User: What surface of this Bacteroidota anti-sigma factor antagonist does my antibody Fv cover?

Target: MDYSSKIDSGALILSLQGNLIGEEVGVALLKEADQAIGEGIKYCIIDINEVKYINSSGIGVLITILTKFRNQSGEVCIVNPSEHVKKLLIITKLNAIFNIESTVAEAILKLKS

Starting Fv: VH: QVQLVQSGAEVKKPGSSVKVSCKASGGDFGKYLIHWVRQAPGQGLEWMGGILPAVGMLDYNQRFKGRVTITADESTSTAYMELSSLRSEDTAVYYCAREIDIEFFLKVLAYWGQGTLVTVSS VL: DIVMTQTPLSLSVTPGQPASISCRSSQSLLKILGKYLLHWYLQKPGQSPQLLIYFNSKRFSGVPDRFSGSGSGTDFTLKISRVEAEDVGVYYCMQSYQIPVTFGQGTKLEIK

Here is the predicted structure of the unmutated complex.
Amino acid sequence: MDYSSKIDSGALILSLQGNLIGEEVGVALLKEADQAIGEGIKYCIIDINEVKYINSSGIGVLITILTKFRNQSGEVCIVNPSEHVKKLLIITKLNAIFNIESTVAEAILKLKS
Amino acid sequence: QVQLVQSGAEVKKPGSSVKVSCKASGGDFGKYLIHWVRQAPGQGLEWMGGILPAVGMLDYNQRFKGRVTITADESTSTAYMELSSLRSEDTAVYYCAREIDIEFFLKVLAYWGQGTLVTVSS
Amino acid sequence: DIVMTQTPLSLSVTPGQPASISCRSSQSLLKILGKYLLHWYLQKPGQSPQLLIYFNSKRFSGVPDRFSGSGSGTDFTLKISRVEAEDVGVYYCMQSYQIPVTFGQGTKLEIK
Repeated sequence: MDYSSKIDSGALILSLQGNLIGEEVGVALLKEADQAIGEGIKYCIIDINEVKYINSSGIGVLITILTKFRNQSGEVCIVNPSEHVKKLLIITKLNAIFNIESTVAEAILKLKS
Repeated sequence: QVQLVQSGAEVKKPGSSVKVSCKASGGDFGKYLIHWVRQAPGQGLEWMGGILPAVGMLDYNQRFKGRVTITADESTSTAYMELSSLRSEDTAVYYCAREIDIEFFLKVLAYWGQGTLVTVSS
Repeated sequence: DIVMTQTPLSLSVTPGQPASISCRSSQSLLKILGKYLLHWYLQKPGQSPQLLIYFNSKRFSGVPDRFSGSGSGTDFTLKISRVEAEDVGVYYCMQSYQIPVTFGQGTKLEIK
């Protein structure tokens, strides 16, 4: 599991690759969120185009990131889930909690509208 | 009504495996995590892991990873827990439990099976 | 792993008197979506555990209002305003904030 981060257009962009199954990478992602929030960033985009599998620990990381940004009157958008991950989000009803968009550009527009 | 009915008690030798079943009724089997929790005699509760049957999503307590296998069969509304390489300290009552009816997995274990005693003795 | 520490481990109560059970977590349990992921169970003699309180303070269906939960951060409390004979058993707190899910060691409640 790898990730990259950047600030673009006033949003933290986290690009994830591999399996989102929690633990060490989860801690790193939460630290990235805390740092961005400390700098006044209110929006986060989580690009999961390269994520193959998510478990309950991985979902917990996503929910925790959402909680952190919403506590600051911000918001999170998930971008480009695979078909398997889309099915998981629908069955778990997480698609009702997260904003989900096809591209980072669309996510930026959604979060700033 | 949600009900969970587990398979009967088992006596096993060290080094063998056990597979406990948990048949669910009264709800949508595939949409809720089924958890496994064990309790050694006179001891507290220890969470082992869980499965979301509709998609096969698995969580394991790292303490049991490599020895525990959790599966589910939607056609029979039955979850299974298999523990391998049994030792005497694995003697316990094994419970299945289903999450409370909520929109995402916050792991509130609301509905419990009756428990299955597994005894490991030489 | 988050360690949940209960006190007392044993409690002997005269019927009609209050009881209080403390649960302390080894790290702060932050609210997730407005909820403390701290729950209370009762295991009556010879029975499976049963859910009493979830999200720290919400009573599960059928649980009498003499049971209440409170707390925040690392310190949580289950209170029974008037203990009845049917309340005998072992009480467990449980955190679901972080995997693995962990339980306290249990508090045995007996009637004097």

Model: It covers a largely hydrophobic helical patch and adjoining loops, including the polar stretch from Asn55 to Ser57. All structures and binding effects here are computed, not measured. H: and L: mark heavy- and light-chain residues, numbered sequentially along each chain; target residues have no prefix.

User: H:Ala54 grazes Lys87 and Ile91, and the H:Leu58 backbone hydrogen-bonds to Tyr53. Can H:Ala54 to Val with H:Leu58 to Phe be regarded as beneficial?

Model: No, the pair is predicted to be inconsequential, so the start stays. H:Val54 grazes Ile91, and H:Phe58 bonds to Tyr53 and Asn55 through its backbone, which may explain why another side chain fits.

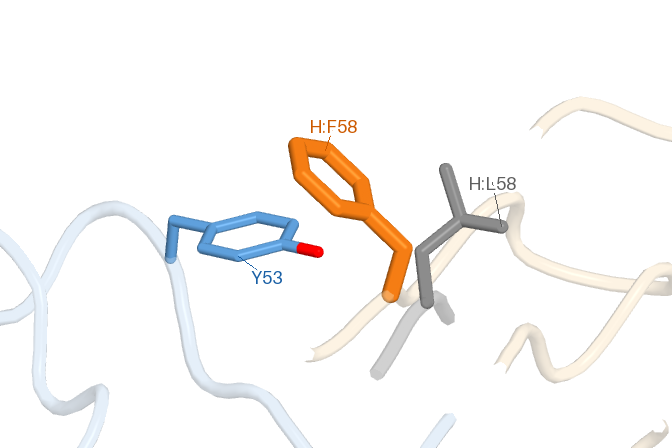
H:Leu58 to Phe beside Tyr53, with the old side chain gray, the new orange and target residues blue. Each close-up shows one of several predicted models, with close polar atoms joined by dashes; the text follows the consensus of the predictions, so the two can differ.

User: H:Met57 rests against Asn55, Ser56, Ile59 and Leu88, and L:Leu33 against Ile63. Tell me if H:Met57 to Thr with L:Leu33 to Phe compromises binding.

Model: Yes, predicted binding is badly compromised, and no reliable complex emerges. Threonine may lack methionine's reach, or phenylalanine may crowd the helix.

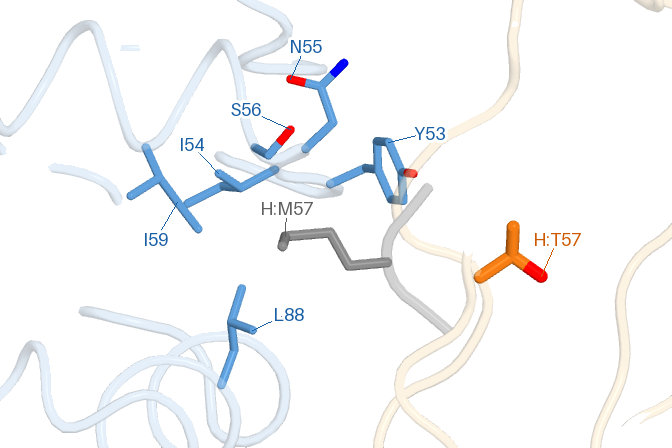
H:Met57 to Thr near Asn55, Ser56, Ile59 and Leu88.

User: H:Leu58 bonds to Tyr53, H:Asp59 hydrogen-bonds to Ser56 and Ser57, and H:Glu103 touches Lys93. What do H:Leu58 to Asp, H:Asp59 to Asn and H:Glu103 to Arg do to affinity?

Model: They sharply lower predicted affinity, leaving the contacts uncertain. Aspartate suits the serines' backbone NH groups, so neutralizing H:Asp59 is one possible cause.

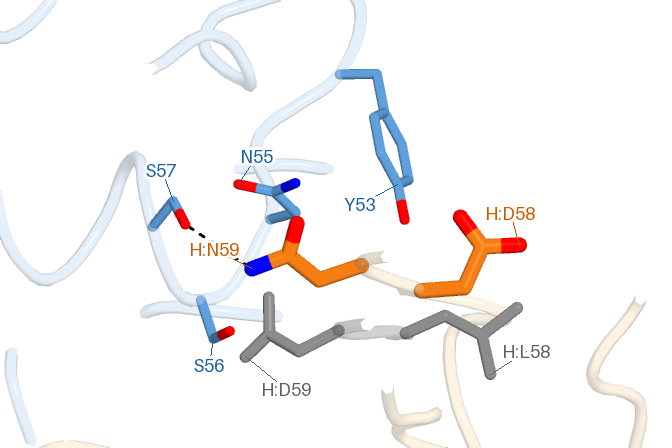
H:Asp59 to Asn and H:Leu58 to Asp near Tyr53, Ser56 and Ser57.

User: Imagine only H:Asp59 to Leu, at those serines, and L:Ile32 to Leu, where isoleucine brushes Ile63, Thr64 and Thr67. How would affinity compare?

Model: Expected affinity is far below the start's, with no dependable binding geometry. Leucine cannot supply the side-chain hydrogen bonds of H:Asp59, which seems the likelier problem.

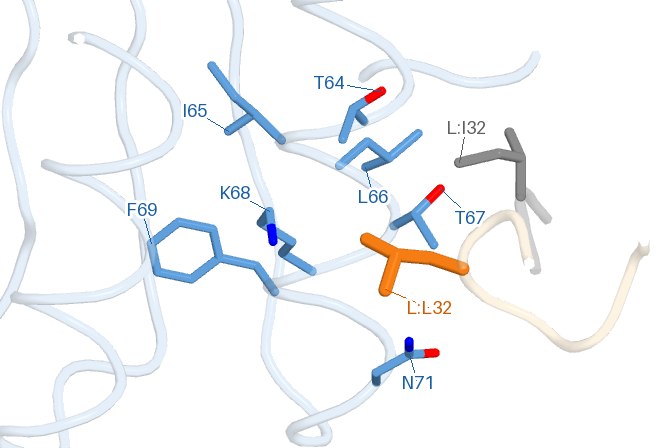
L:Ile32 to Leu, overlaid on the earlier design's pose, near Thr64 and Thr67.

User: H:Gly56 skims Tyr53, H:Leu58 bonds to it, and L:Leu33 meets Ile63. Should I prioritize H:Gly56 to Ala, H:Leu58 to Tyr and L:Leu33 to Thr?

Model: No, modelled binding falls. H:Tyr58 keeps the bond, but H:Ala56 has no stable contact and L:Thr33 only brushes Ile63 and Thr67. Losing leucine's hydrophobic packing may outweigh the contacts gained elsewhere.

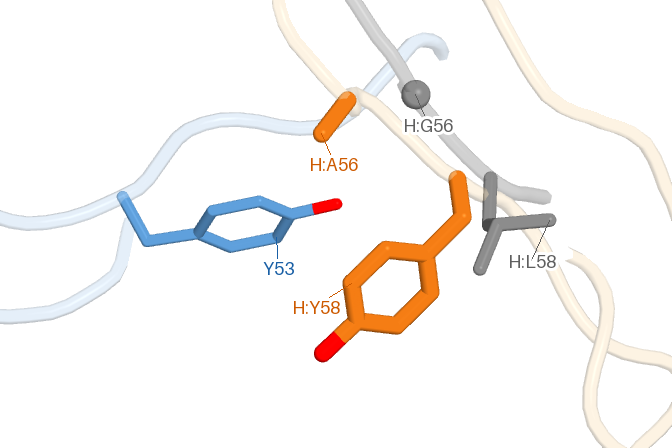
H:Leu58 to Tyr and H:Gly56 to Ala beside Tyr53.

User: H:Leu52 grazes Leu88 and Thr92, H:Met57 lies between Asn55 and Leu88, and H:Lys107 hydrogen-bonds to Ser56. Is combining H:Leu52 to His, H:Met57 to Tyr and H:Lys107 to Leu beneficial?

Model: No, it is predicted to be highly detrimental. The mutant cannot be placed reliably, so crowding by the rings and loss of lysine's bond are only possibilities.

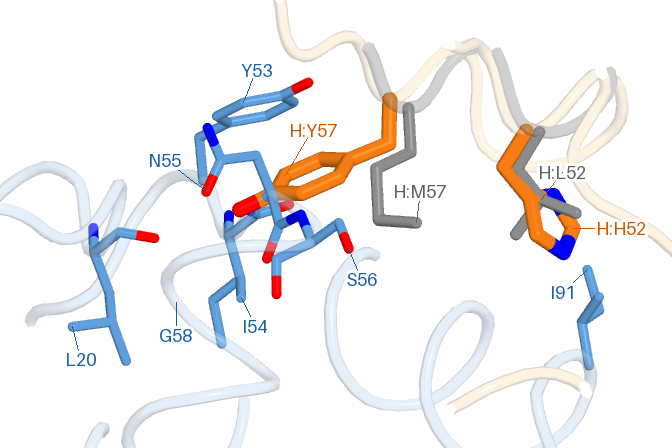
H:Met57 to Tyr and H:Leu52 to His, overlaid on the earlier design's pose, near Asn55, Ser56 and Ile91.

User: Do H:Leu58 to Phe, at the Tyr53 bond, and L:Leu33 to Phe, at the Ile63 contact, compromise binding?

Model: Yes, computed binding drops steeply, with no trustworthy structure. Since the first mutant tolerates H:Phe58, suspicion falls on L:Phe33, perhaps too bulky against the helix.

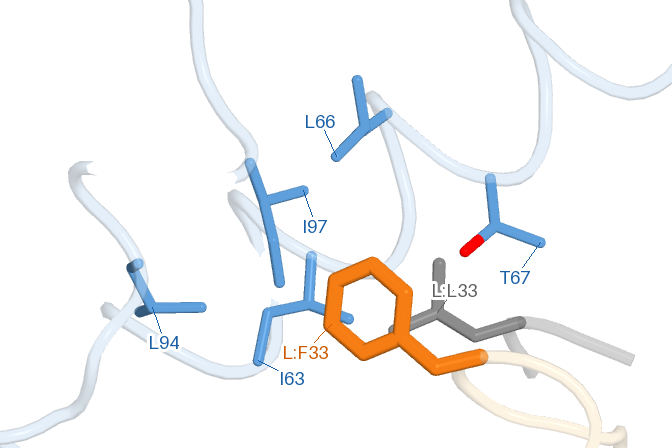
L:Leu33 to Phe near Ile63, Leu66 and Ile97.

User: H:Lys107 bonds to Ser56, while L:Ile32 and L:Leu33 sit by Ile63. Tell me what H:Lys107 to Leu, L:Ile32 to Thr and L:Leu33 to Ser do to affinity.

Model: They greatly lower predicted affinity, so the start remains the best design so far. The pose is unresolved, but removing a hydrogen-bond donor and two hydrophobic light-chain side chains plausibly weakens both areas.

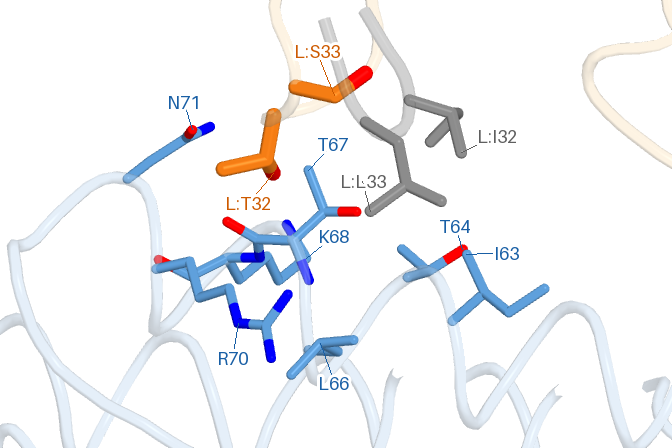
L:Leu33 to Ser and L:Ile32 to Thr, overlaid on the earlier design's pose, near Ile63 and Thr67.

User: In CDR-H3, H:Ile102 has no stable contact and H:Phe105 leans on Thr92. With H:Ile102 to Val and H:Phe105 to Leu, how would affinity compare?

Model: Predicted affinity is much higher, and this becomes the best design so far. H:Val102 reaches Lys93, H:Leu105 contacts Ile59 and Thr92, and H:Phe104 gains a backbone-to-backbone hydrogen bond with Thr92. Smaller side chains may let the loop settle closer, though neither substitution is isolated. Both carry forward.

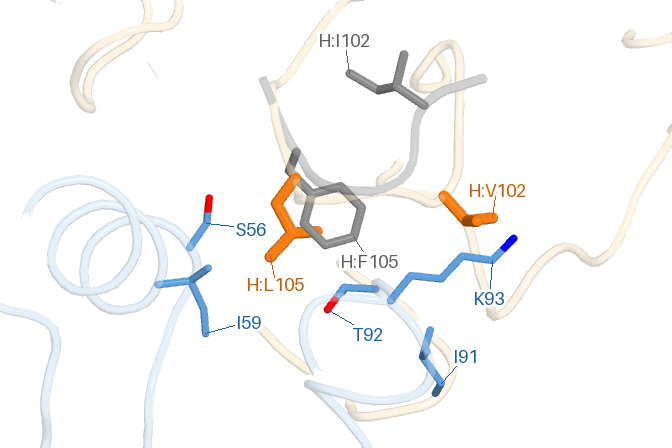
H:Phe105 to Leu and H:Ile102 to Val near Ile59, Thr92 and Lys93.

User: Now the H:Ala54 backbone bonds to Lys87, H:Met57 touches Asn55, Ser56 and Leu88, and H:Phe104 covers Lys93, Leu94 and Ile97. Should I prioritize H:Ala54 to Asn, H:Met57 to Leu and H:Phe104 to Tyr?

Model: No, expected binding falls. H:Leu57 and H:Tyr104 keep those partners, but H:Asn54 loses the Lys87 bond and H:Val102 slips off Lys93. Those losses may account for the decline.

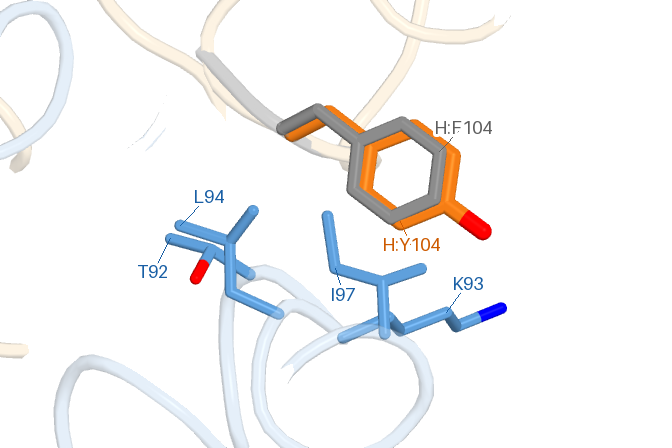
H:Phe104 to Tyr near Thr92, Lys93, Leu94 and Ile97.

User: H:Ile100 and L:Val101 make no lasting target contact. Is H:Ile100 to Leu with L:Val101 to Pro and the same H:Phe104 to Tyr beneficial?

Model: No, it is inconsequential in the predictions and is not kept. H:Leu100 and L:Pro101 stay off the target, and tyrosine preserves phenylalanine's contacts. That suggests the previous loss comes from H:Asn54 or H:Leu57.

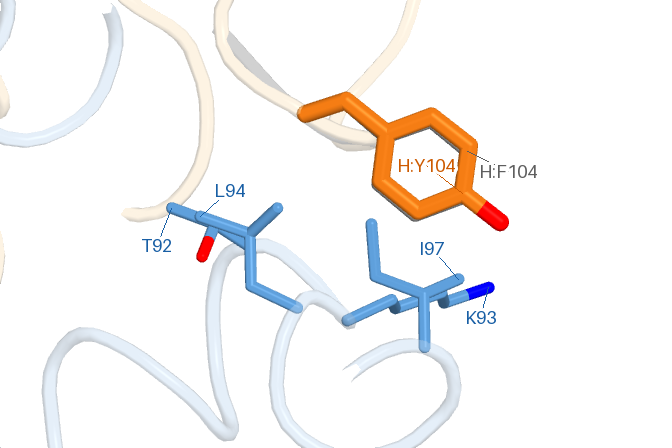
H:Phe104 to Tyr beside Lys93, Leu94 and Ile97.

User: H:Val102 and H:Phe104 both contact Lys93, and L:Leu33 now spans Ile63 and Ile97. Tell me if H:Val102 to Ile, H:Phe104 to Val and L:Leu33 to Gly compromise binding.

Model: Yes, modelled binding suffers severely. H:Ile102 disengages, H:Val104 merely grazes Thr92, and L:Gly33 trades packing for a backbone bond to Thr67. Uncovering the hydrophobic patch around Leu94 and Ile97 is probably costly.

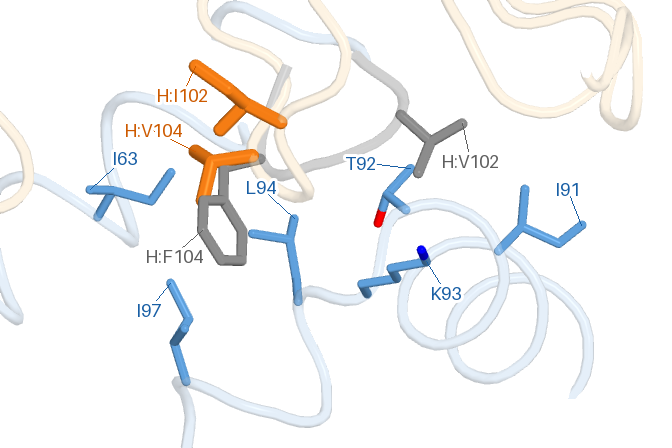
H:Phe104 to Val and H:Val102 to Ile near Thr92, Lys93, Leu94 and Ile97.

User: H:Lys31 rests on Ile91 and L:Lys31 skims Thr67. What do H:Lys31 to Asp and L:Lys31 to Pro, plus H:Phe104 to Tyr on that patch, do to affinity?

Model: They leave predicted affinity about unchanged and are not kept. All three positions retain their contacts, suggesting that neither lysine's charge is essential.

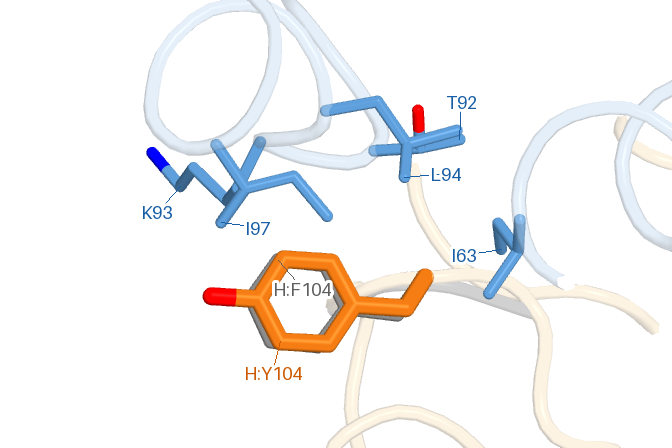
H:Phe104 to Tyr near Ile63, Leu94 and Ile97.

User: H:Ala54 bonds to Lys87, H:Val102 meets Lys93, and L:Ile32 presses on Ile63. Imagine H:Ala54 to Gln, H:Val102 to His and L:Ile32 to Gly. How would affinity compare?

Model: Computed affinity is far lower than for the best design so far. H:Gln54 exchanges its bond for contact with Ile91, the other two disengage, and H:Phe104 loses its Thr92 bond. Histidine may unseat CDR-H3, though any of the three could contribute.

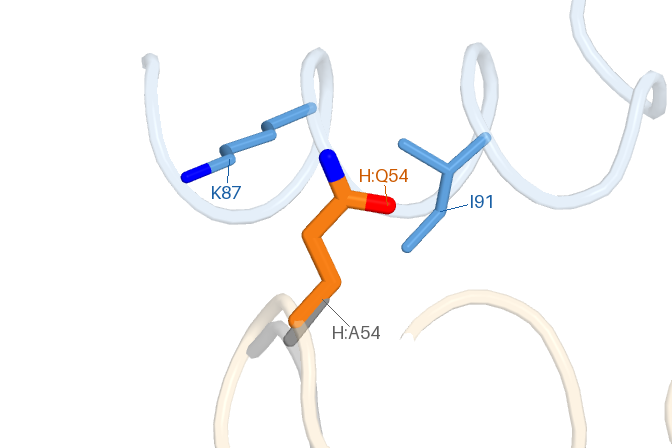
H:Ala54 to Gln near Lys87 and Ile91.

User: H:Met57 sits against Asn55, Ser56 and Leu88, H:Glu103 forms a salt bridge with Lys93, and L:Lys31 skims Thr67. Should I prioritize H:Met57 to Trp, H:Glu103 to Ser and L:Lys31 to Tyr?

Model: No, predicted binding falls sharply. H:Trp57 adds a bond to the Ile54 backbone and L:Tyr31 reaches Ile63, but the salt bridge goes, as does packing by H:Lys31, H:Val55 and L:Leu33. The large rings may displace their neighbors.

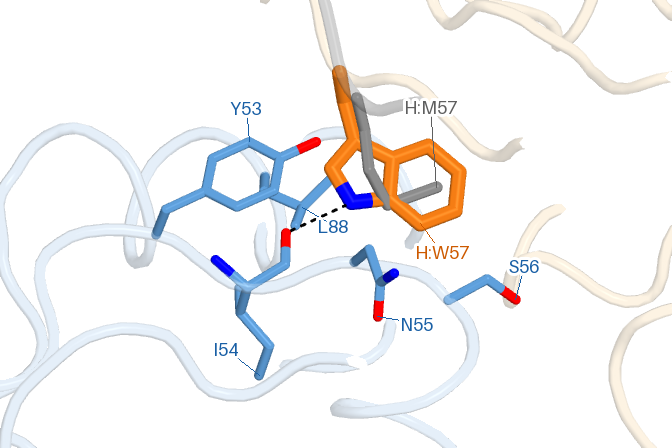
H:Met57 to Trp near Ile54, Asn55, Ser56 and Leu88.

User: Can H:Glu103 to Arg, at that salt bridge, with H:Leu105 to Ile, at the Ile59 and Thr92 contacts, be regarded as beneficial?

Model: No, the computed effect is negligible, and neither is kept. H:Arg103 still lies against Lys93, and H:Ile105 retains only Thr92. The salt bridge appears dispensable, pointing to other causes in the earlier mutants that replace H:Glu103.

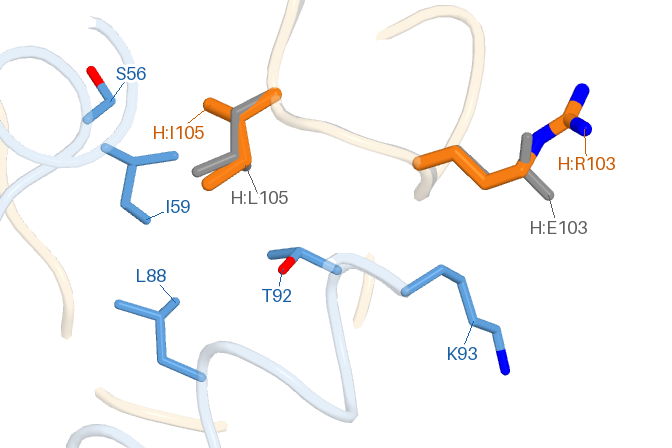
H:Leu105 to Ile and H:Glu103 to Arg near Ile59, Thr92 and Lys93.

User: H:Gly56 grazes Tyr53, L:Lys31 grazes Thr67, and L:Ile99 contacts Ser57. Tell me if H:Gly56 to Asp, L:Lys31 to His and L:Ile99 to Val compromise binding.

Model: They don't; they strengthen predicted binding and carry forward. Their own contacts are too faint to explain it: H:Asp56 with Tyr53, L:His31 with Ile63, and L:Val99 with Ser56 and Ser57. New backbone bonds from H:Val55 to His84 and H:Leu58 to Asn55 suggest a better-seated CDR-H2.

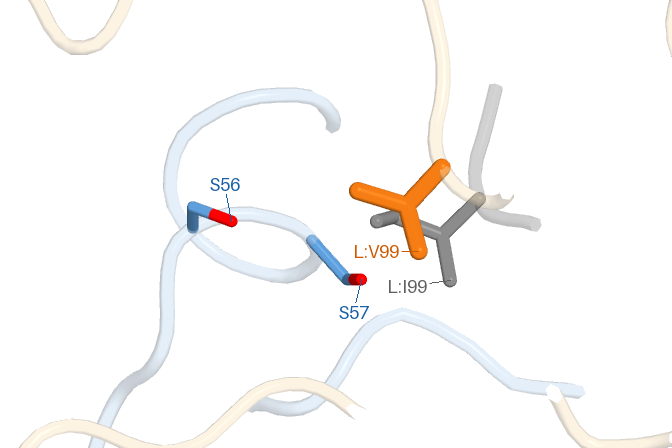
L:Ile99 to Val near Ser56 and Ser57.

User: Which design is best overall, and what does this target want?

Model: The best combines H:Gly56 to Asp, H:Ile102 to Val, H:Phe105 to Leu, L:Lys31 to His and L:Ile99 to Val. It is predicted to bind far better than the start, with a confidently modelled interface.

Final Fv: VH: QVQLVQSGAEVKKPGSSVKVSCKASGGDFGKYLIHWVRQAPGQGLEWMGGILPAVDMLDYNQRFKGRVTITADESTSTAYMELSSLRSEDTAVYYCAREIDVEFLLKVLAYWGQGTLVTVSS VL: DIVMTQTPLSLSVTPGQPASISCRSSQSLLHILGKYLLHWYLQKPGQSPQLLIYFNSKRFSGVPDRFSGSGSGTDFTLKISRVEAEDVGVYYCMQSYQVPVTFGQGTKLEIK

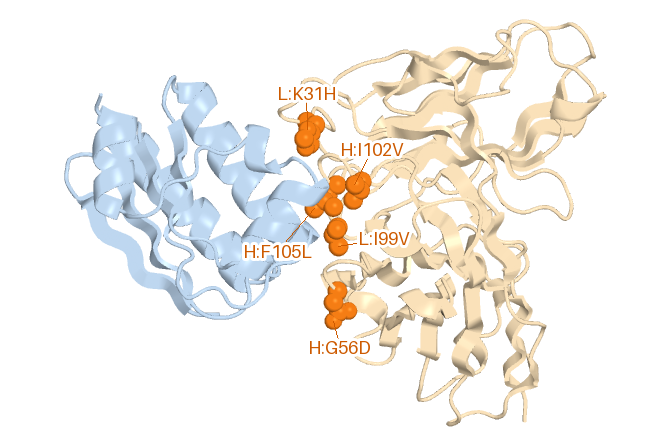
The final complex, with the target pale blue, the binder pale orange and side chains that differ from the start as orange spheres.

At Tyr53 and Asn55 to Ser57, the predictions favor hydrogen bonds from H:Asp59, H:Lys107 and the H:Leu58 backbone, with flexible H:Met57 reaching across to Leu88. Small H:Ala54 and H:Val55 offer backbone bonds to Lys87 and His84.

Over the hydrophobic patch, they favor an aromatic ring at H:104 against Leu94 and Ile97, with compact aliphatic side chains at H:102 and H:105. Aliphatic L:Ile32 and L:Leu33 cover the Ile63 helix and Ile97. Charge seems to matter little at H:31 and H:103.

They disfavor replacing H:Asp59 or H:Lys107, putting rings at H:57 or L:33, and stripping hydrophobic bulk from H:104, L:32 or L:33. Each of these preferences is inferred from substitutions made in combination.